# Designing an antibody Fv against a Bacteroidales DUF3791 domain-containing protein

Target, the DUF3791 domain-containing protein: MDISRNYHLEDKVEYIIALVNEFAKTYGLSDAQAWRYMKRYDGVRLLDEQYGFMHTQSFSDMVADMALFMNRKGGKL

Starting Fv, numbered sequentially along each chain: VH: EVQLVQSGAEVKKPGSSVKVSCKASGYKRLSPFSHWVRQAPGQGLEWIGEIFENFRLSKYNQKFKDRATLTVDKSTSTAYMELSSLRSEDTAVYYCARLLFKPLLEFTFVWGQGTLVTVSS VL: DIQMTQSPSSVSASVGDRVTITCKASQSIDIGLAWYQQKPGKSPKLLIYKADPVQSGVPSRFSDSGSGTDFTLTISSLQPEDFATYFCQQLGDEFSTFGGGTKVEIK

A model of the two together, with the target as the first chain:
């Protein structure tokens, strides 16, 4: 098992909730709309796979990077 | 307002390597996407690859996969493209481009001015 | 790889003409297409990104249309500053490719 993946599930869930909320606020969406957009454009998969990096960065930077990633995946935010 | 400034022209011998830099200036937010494209004299545009910088995700045109390396120095907001085992057909203008997010929910590609790399024996 | 076939390779036109440039993809394009203008000695300039008509500084005479494999860029009334070479770019998930370009020349 990768040690970098042995972080607390509760910490990862808290991060995901906070990031979805910050994304929603930034782009004028409800949390549900933000979550559905992230699911549709591969953002949830990125978040799951890249949590170890992402949680060490500012929310504003990760929200911006997620928006660009999802746009490259076909999103029309 | 954001400008991409590339390193100066280079003359190289066959078999050597070149590393072209691309620095963002203006206000600074490191774009997660850097694209690299080249244009041989009188020819069209050829995609070399892209790097999603903060996630360490790189994709390359198969033609360049074994010779090109895309990297980023986050501390200087500078992207790099290195091309090894140069040949005369690698003579071209090399461009960087970055996907940026604008204030009105608009995405755009900003391009550097280009770097001429001449490979001659 | 998705190959982009752009036509015509060149067109001679007069100021005020309607100009249409076509890109055909070898496979259906899901993610998007970009259109660029390039003048001699200059880097490409983005005109349209994924059918978004709101690019700063791009005149309203530029529009695109299409879906699946067939895409067009239209200049509704050609102006003197529009004489340039135009490229499409497909923005595929694994890789990107450009069309061969269309040179718009003064008649």
């Amino acid at each position: 098992m990768d040690i970098s993946r042995n972080y607390h599930l509760e910490d990862k869930v808290e991060y995901i909730i906070a990031l979805v909320n910050e994304f929603a606020k930034t782009y004028g969406l409800s949390d549900a709309q933000a979550w559905r957009y992230m699911k549709r454009y591969d953002g949830v998969r990125l978040l799951d796979e890249q949590y170890g990096f992402m949680h060490t960065q500012s929310f504003s930077d990760m929200v911006a990077d997620m928006a660009l990633f999802m746009n490259r995946k076909g999103g029309k935010l | 307002e954001v400008q991409l400034v590339q390193s100066g022209a280079e003359v190289k011998k066959p078999g050597s390597s070149v590393k072209v830099s691309c620095k963002a200036s203006g206000y600074k937010r490191l774009s997660p996407f850097s694209h690299w494209v080249r244009q041989a004299p009188g020819q069209g545009l050829e995609w070399i690859g892209e790097i999603f910088e903060n996630f360490r995700l790189s994709k390359y045109n198969q033609k360049f996969k074994d010779r090109a390396t895309l990297t980023v120095d986050k501390s200087t907001s500078t992207a790099y493209m290195e091309l090894s085992s140069l040949r005369s057909e690698d003579t071209a203008v090399y461009y960087c481009a970055r996907l940026l997010f604008k204030p009105l929910l608009e995405f755009t590609f900003v391009w550097g001015q280009g770097t001429l790399v001449t490979v001659s024996s | 790889d998705i190959q982009m076939t752009q036509s015509p390779s060149s067109v001679s036109a007069s100021v005020g003409d309607r100009v249409t440039i076509t890109c055909k993809a070898s496979q259906s394009i899901d993610i998007g297409l970009a259109w660029y203008q390039q003048k001699p000695g200059k880097s490409p300039k983005l005109l349209i990104y994924k059918a978004d008509p709101v690019q700063s500084g791009v005149p309203s005479r530029f529009s695109d249309s299409g879906s699946g494999t067939d895409f067009t860029l239209t200049i509704s009334s050609l102006q003197p500053e529009d004489f340039a070479t135009y490229f499409c770019q497909q923005l595929g998930d694994e890789f990107s490719t450009f069309g061969g370009g269309t040179k718009v020349e003064i008649k």

All structures and outcomes here are computed, so statements about binding describe the quality of a predicted interface that no experiment has tested.

## CDR-H3 and CDR-L2

Step 1 makes the heavy-chain replacement F107Y, which by the model leaves the likelihood of binding about the same. Phe107, in CDR-H3, rests against Ala67, Leu68 and Asn71 on a target helix. Tyrosine keeps Leu68 and Asn71 and reaches target Leu77, hydrogen bonding to its backbone. However, it gives up Ala67, and heavy-chain Phe101 leaves target Tyr27. The gains and losses may cancel, and the starting design remains the incumbent.

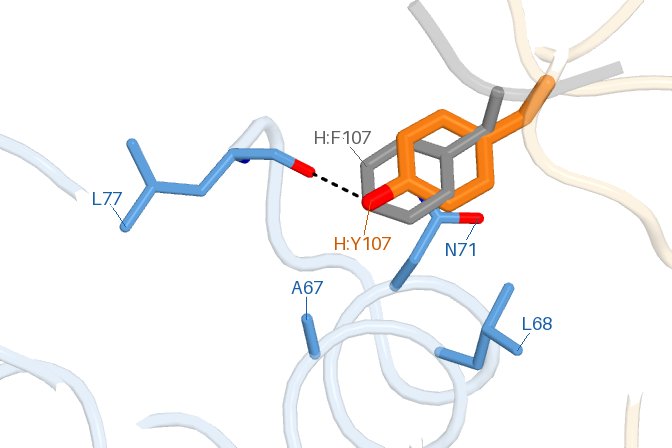
Heavy-chain F107Y, with the old side chain in gray, the new one in orange, and target Ala67, Leu68, Asn71 and Leu77 in blue. Each close-up shows one of several predicted models, with close polar atoms joined by dashes; a bond that most other predictions lack is treated as absent in the text.

Step 2 combines heavy-chain L99W with light-chain K50S, and the model rates the pair less likely to bind. Leu99 in CDR-H3 touches target Leu68, while Lys50 in CDR-L2 lies against target Gly74 and hydrogen bonds to the backbone of Asn71 and Gly75. The variant cannot be placed reliably on the target. Tryptophan may crowd the helix, or serine may be too short to reach the backbone, but their effects cannot be separated. Neither is kept.

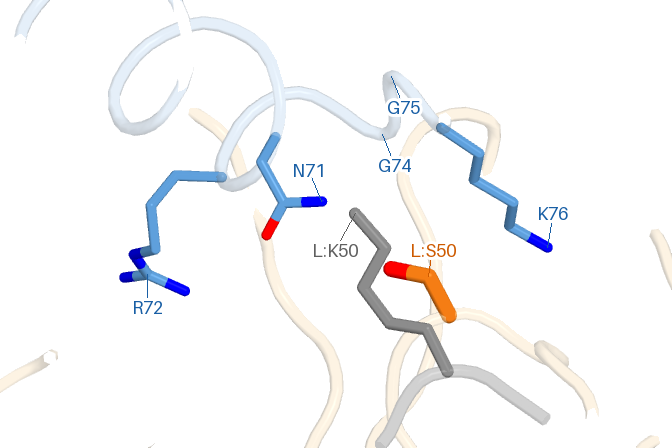
Light-chain K50S, with target Asn71, Gly74 and Gly75.

## CDR-H2 and CDR-H1

In step 3, heavy-chain F55L makes predicted binding far less likely. Phe55, in CDR-H2, covers a largely hydrophobic patch formed by target Leu46, Gln50, Phe53, Met54 and Asp65. With leucine, the model finds no dependable arrangement of the complex. Since leucine is also nonpolar, the result suggests that this patch needs the broad, flat surface of a ring. Phenylalanine stays.

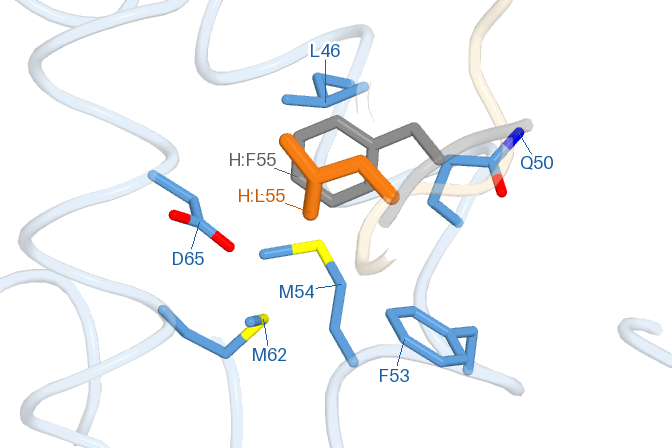
Heavy-chain F55L, with target Leu46, Gln50, Phe53, Met54 and Asp65.

Step 4 tries heavy-chain H35L/N54D, giving a design that is less likely to bind, by the model. His35 in CDR-H1 has no persistent target contact, whereas Asn54 in CDR-H2 touches target Phe53 and hydrogen bonds to Asp65. The new complex is too uncertain to read. Aspartate would put a negative charge beside target Asp65, a plausible penalty, although losing His35 could also disturb the antibody's own packing. The incumbent stands.

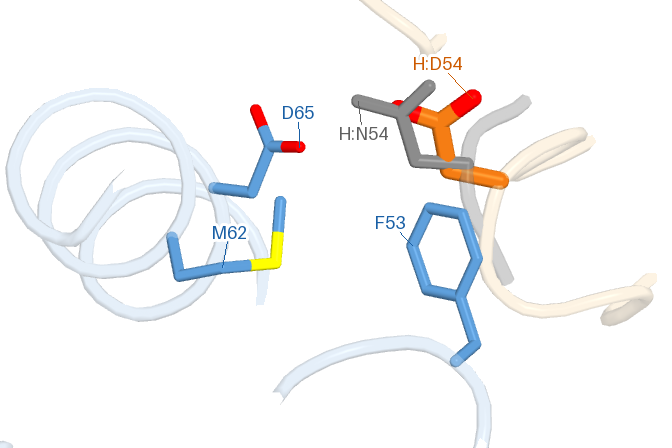
Heavy-chain N54D, with target Phe53, Met62 and Asp65.

Step 5 tries heavy-chain S31T/F55Y, and the model judges it more likely to bind. Position 31, in CDR-H1, makes no lasting target contact as either serine or threonine. Tyr55 keeps a ring against target Gln50, Phe53 and Asp65, loses Leu46 and Met54, and adds a hydrogen bond to Asp65. A ring bearing a hydroxyl should suit a hydrophobic patch with an acidic edge, but neither replacement is tested alone, so the credit belongs to the pair. Both enter the new incumbent.

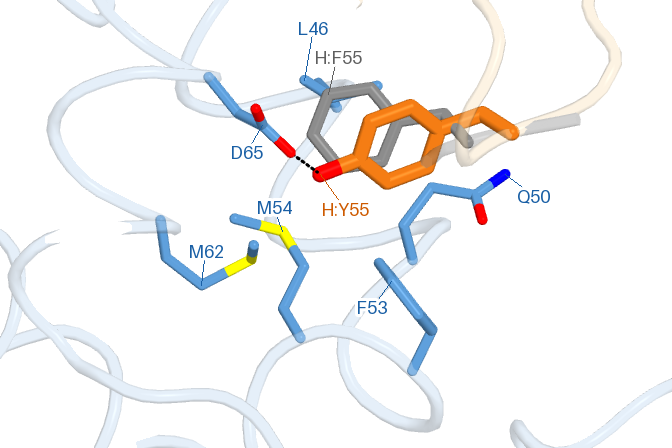
Heavy-chain F55Y, with target Leu46, Gln50, Phe53, Met54 and Asp65.

With heavy-chain N54R in step 6, the predicted chance of binding falls. In the incumbent, Asn54 touches only target Phe53. Arginine preserves that contact and forms a salt bridge with target Asp65. Elsewhere, though, heavy-chain Phe107 loses target Ala67 and Asn71, and light-chain Tyr49 loses its packing against Asn71. Accommodating the long side chain may shift the antibody at a cost greater than the salt bridge repays. Asn54 is retained.

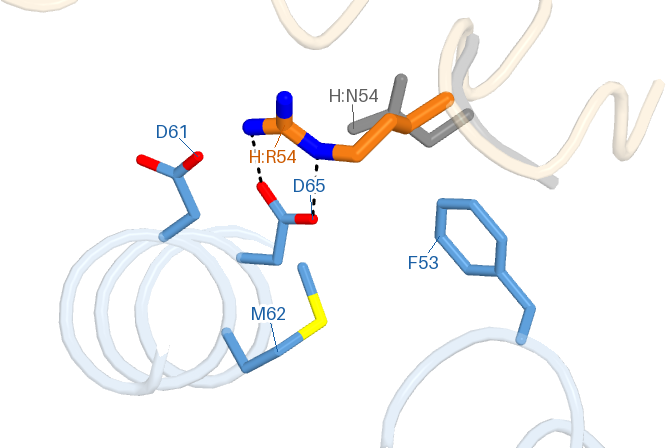
Heavy-chain N54R, with target Phe53, Asp61, Met62 and Asp65.

## Around the end of the target helix

Step 7 pairs heavy-chain F33Y with light-chain I31D, and binding becomes less likely in the model. Tyr33 in CDR-H1 meets target Leu68, Phe69 and Arg72, just as phenylalanine does. In CDR-L1, Ile31 lies against target Lys73 and Gly74, whereas aspartate leaves them for a salt bridge with Lys76. The visible change is in the light chain, but this step alone cannot assign the loss. The pair is dropped.

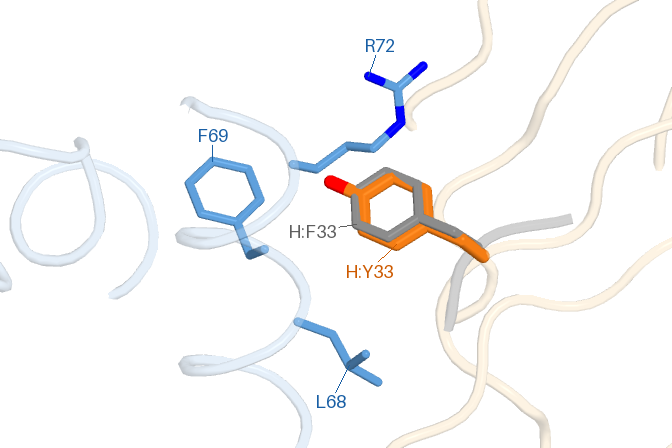
Heavy-chain F33Y, with target Leu68, Phe69 and Arg72.

Step 8 makes light-chain I31D alone, and this too is predicted to be less likely to bind than the incumbent. Aspartate again exchanges target Lys73 and Gly74 for Lys76, so this replacement is unfavorable even without F33Y. Exposed salt bridges often contribute little because water competes for both charges, which may explain why the isoleucine's packing is worth more. Ile31 stays.

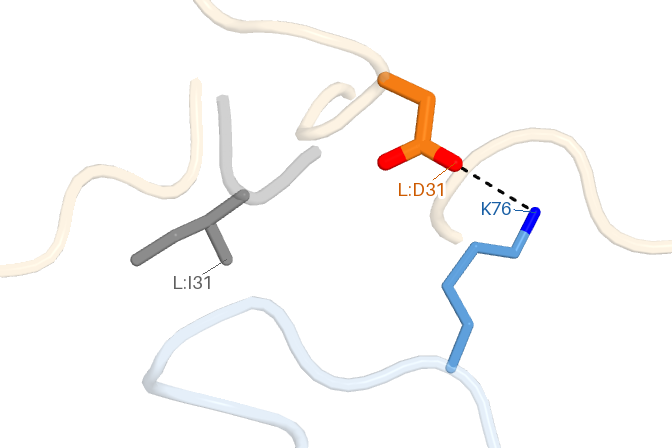
Light-chain I31D, with target Lys76 and the old binder laid onto the new pose.

Light-chain K50Y, in step 9, leaves the design far less likely to bind, by the model. The incumbent's Lys50 touches target Gly74 and hydrogen bonds to the Asn71 side chain and the backbone of Asn71 and Gly75. No trustworthy complex emerges with tyrosine. A flexible, positively charged side chain suits the carbonyls exposed where a helix ends, and probably neither tyrosine nor the serine of step 2 can serve them as well. Lysine is kept.

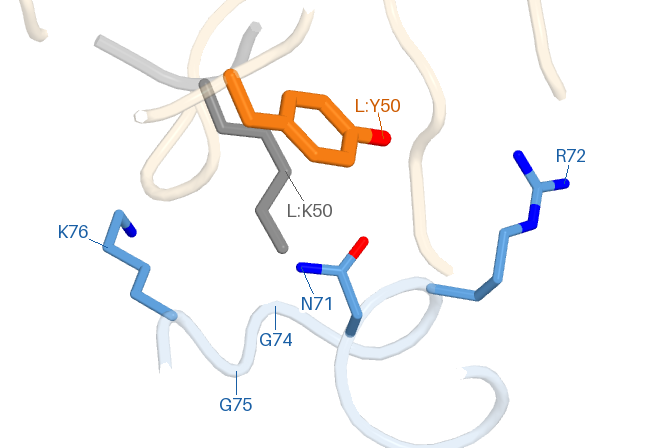
Light-chain K50Y, with target Asn71, Gly74, Gly75 and Lys76.

## Heavy-chain loops on the target's hydrophobic surfaces

Step 10 introduces heavy-chain Y55V, and the modelled likelihood of binding drops sharply. The replacement removes both the ring that lies on target Gln50 and Phe53 and the hydrogen bond to Asp65, and the model cannot settle on a placement for the variant. As with leucine, a smaller aliphatic side chain seems unable to cover this patch. The incumbent is unchanged.

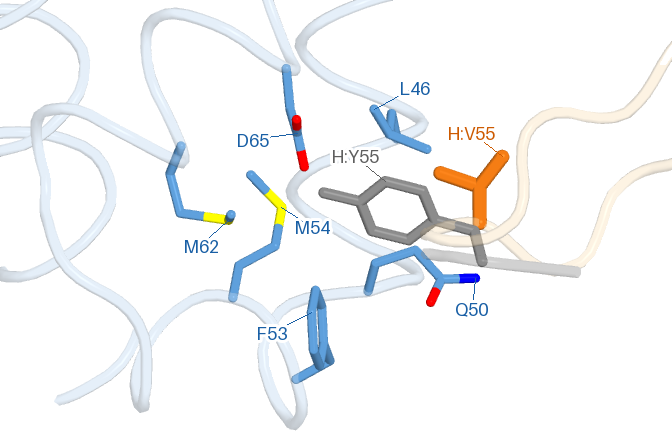
Heavy-chain Y55V, laid onto the earlier design's pose, with target Gln50, Phe53, Met54 and Asp65.

In step 11, the model finds heavy-chain F107W less likely to bind. Phenylalanine touches target Ala67, Leu68 and Asn71, but tryptophan holds no consistent contact, and light-chain Tyr49 also loses its packing against Asn71. New contacts from heavy-chain Tyr55 to target Leu46 and from heavy-chain Leu104 to target Thr26 do not compensate. The indole is probably too bulky for this site, and it is not carried forward.

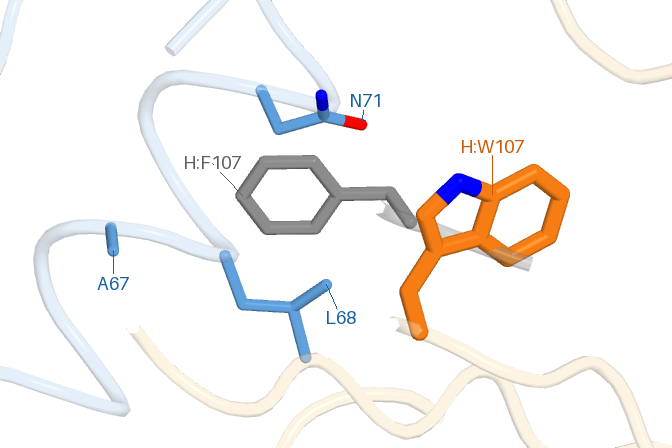
Heavy-chain F107W, with target Ala67, Leu68 and Asn71.

Step 12, heavy-chain F52W, lowers the predicted likelihood of binding. Phe52 in CDR-H2 touches target Phe69, and tryptophan extends this to Asp65 and Leu68. Heavy-chain Tyr55 gains target Leu46, while heavy-chain Phe107 loses Ala67. These contacts do not readily explain the outcome, a reminder that touching more of the target need not mean fitting it better. Phe52 remains.

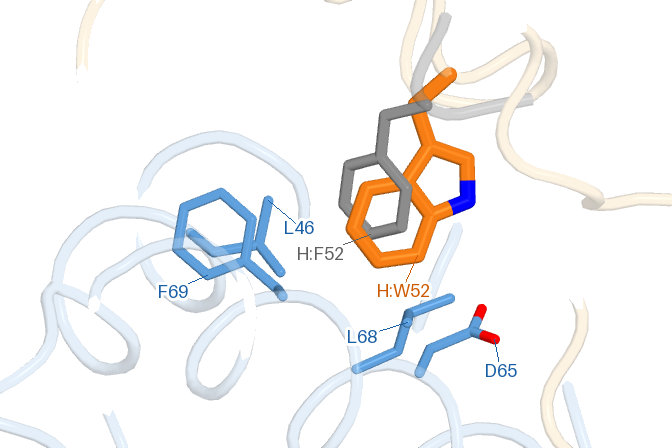
Heavy-chain F52W, with target Leu46, Asp65, Leu68 and Phe69.

Step 13 introduces heavy-chain F107I, which is more likely to bind, by the model. Isoleucine keeps target Leu68 and Asn71 and releases Ala67, which heavy-chain Phe101 now takes up. With tyrosine neutral and tryptophan unfavorable, position 107 appears not to need a ring, and a compact side chain may let the rest of CDR-H3 settle against the helix. This design becomes the incumbent.

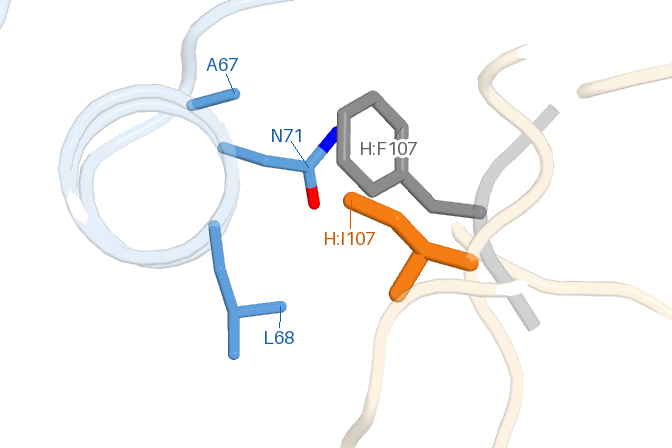
Heavy-chain F107I, with target Ala67, Leu68 and Asn71.

After heavy-chain Y55A in step 14, the model considers binding far less likely. The incumbent's Tyr55 lies against target Gln50, Phe53, Met54 and Asp65 and hydrogen bonds to the last of these. Alanine leaves only a methyl group, and the variant's position on the target is unresolved. Together with leucine and valine, it points to a need for an aromatic ring here. Tyr55 stays.

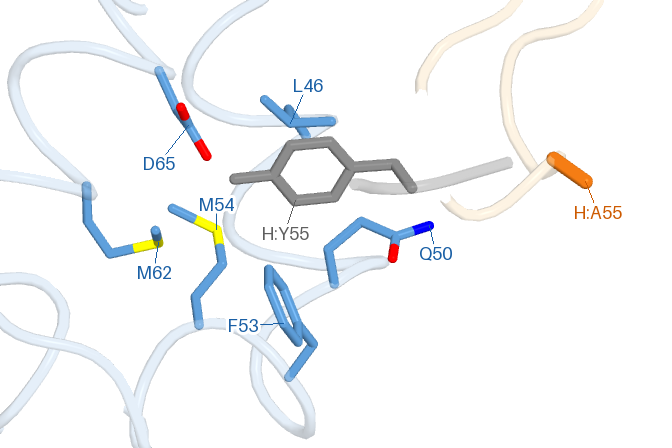
Heavy-chain Y55A, laid onto the earlier design's pose, with target Gln50, Phe53, Met54 and Asp65.

In step 15, heavy-chain P32A makes predicted binding far more likely. Proline and alanine both merely graze target Leu68 from CDR-H1. The change appears next door, where heavy-chain Thr31 now hydrogen bonds to target Asp65 and rests against Leu68. Proline restricts the backbone, so removing it plausibly frees the loop to bring its neighbor onto the helix. The replacement is kept.

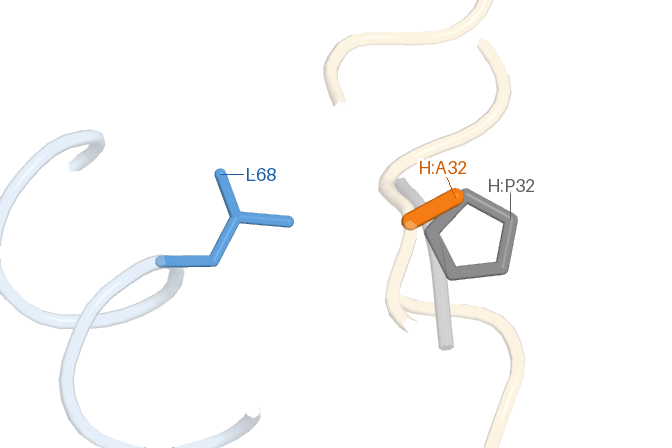
Heavy-chain P32A, with target Leu68.

## The whole interface

The best design carries heavy-chain S31T/P32A/F55Y/F107I with an unchanged light chain. By the model, it forms a well-defined interface and is far more likely to bind than the starting Fv.

Its sequence: VH: EVQLVQSGAEVKKPGSSVKVSCKASGYKRLTAFSHWVRQAPGQGLEWIGEIFENYRLSKYNQKFKDRATLTVDKSTSTAYMELSSLRSEDTAVYYCARLLFKPLLEITFVWGQGTLVTVSS VL: DIQMTQSPSSVSASVGDRVTITCKASQSIDIGLAWYQQKPGKSPKLLIYKADPVQSGVPSRFSDSGSGTDFTLTISSLQPEDFATYFCQQLGDEFSTFGGGTKVEIK

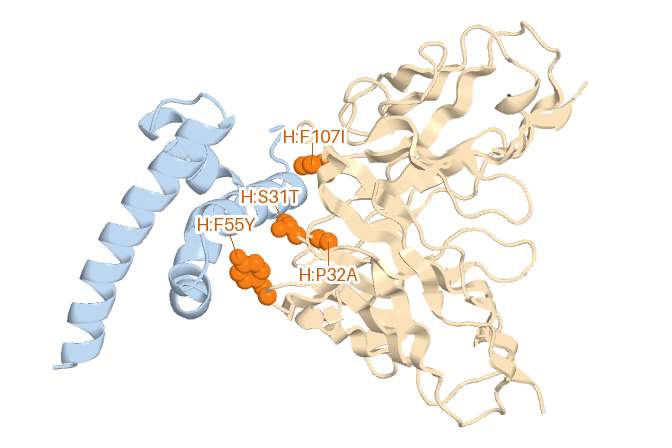
The final complex, with the target in pale blue, the binder in pale orange and the side chains that differ from the start as orange spheres.

The predictions favor an aromatic residue at heavy-chain position 55, covering target Gln50, Phe53 and Met54, with tyrosine also bonding to Asp65. Around target Leu68 they favor closely fitted hydrophobic side chains, supplied by heavy-chain Phe33, Phe52, Leu99, Phe101 and the compact Ile107. Alanine is preferred to proline at heavy-chain position 32, apparently because it lets Thr31 engage the helix.

Complementary charges surround this core. Heavy-chain Arg29 pairs with target Asp61 and Asp65, heavy-chain Glu50 with target Arg72, and light-chain Asp93 with target Lys73, although no step tests these pairs. Where the helix ends, the predictions favor keeping light-chain Lys50 for backbone hydrogen bonds and light-chain Ile31 for packing.

The model disfavors aliphatic residues at heavy-chain position 55, tryptophan at heavy-chain positions 52 and 107, and tyrosine at light-chain position 50. It also disfavors salt bridges that come at the expense of existing packing, as with heavy-chain N54R and light-chain I31D.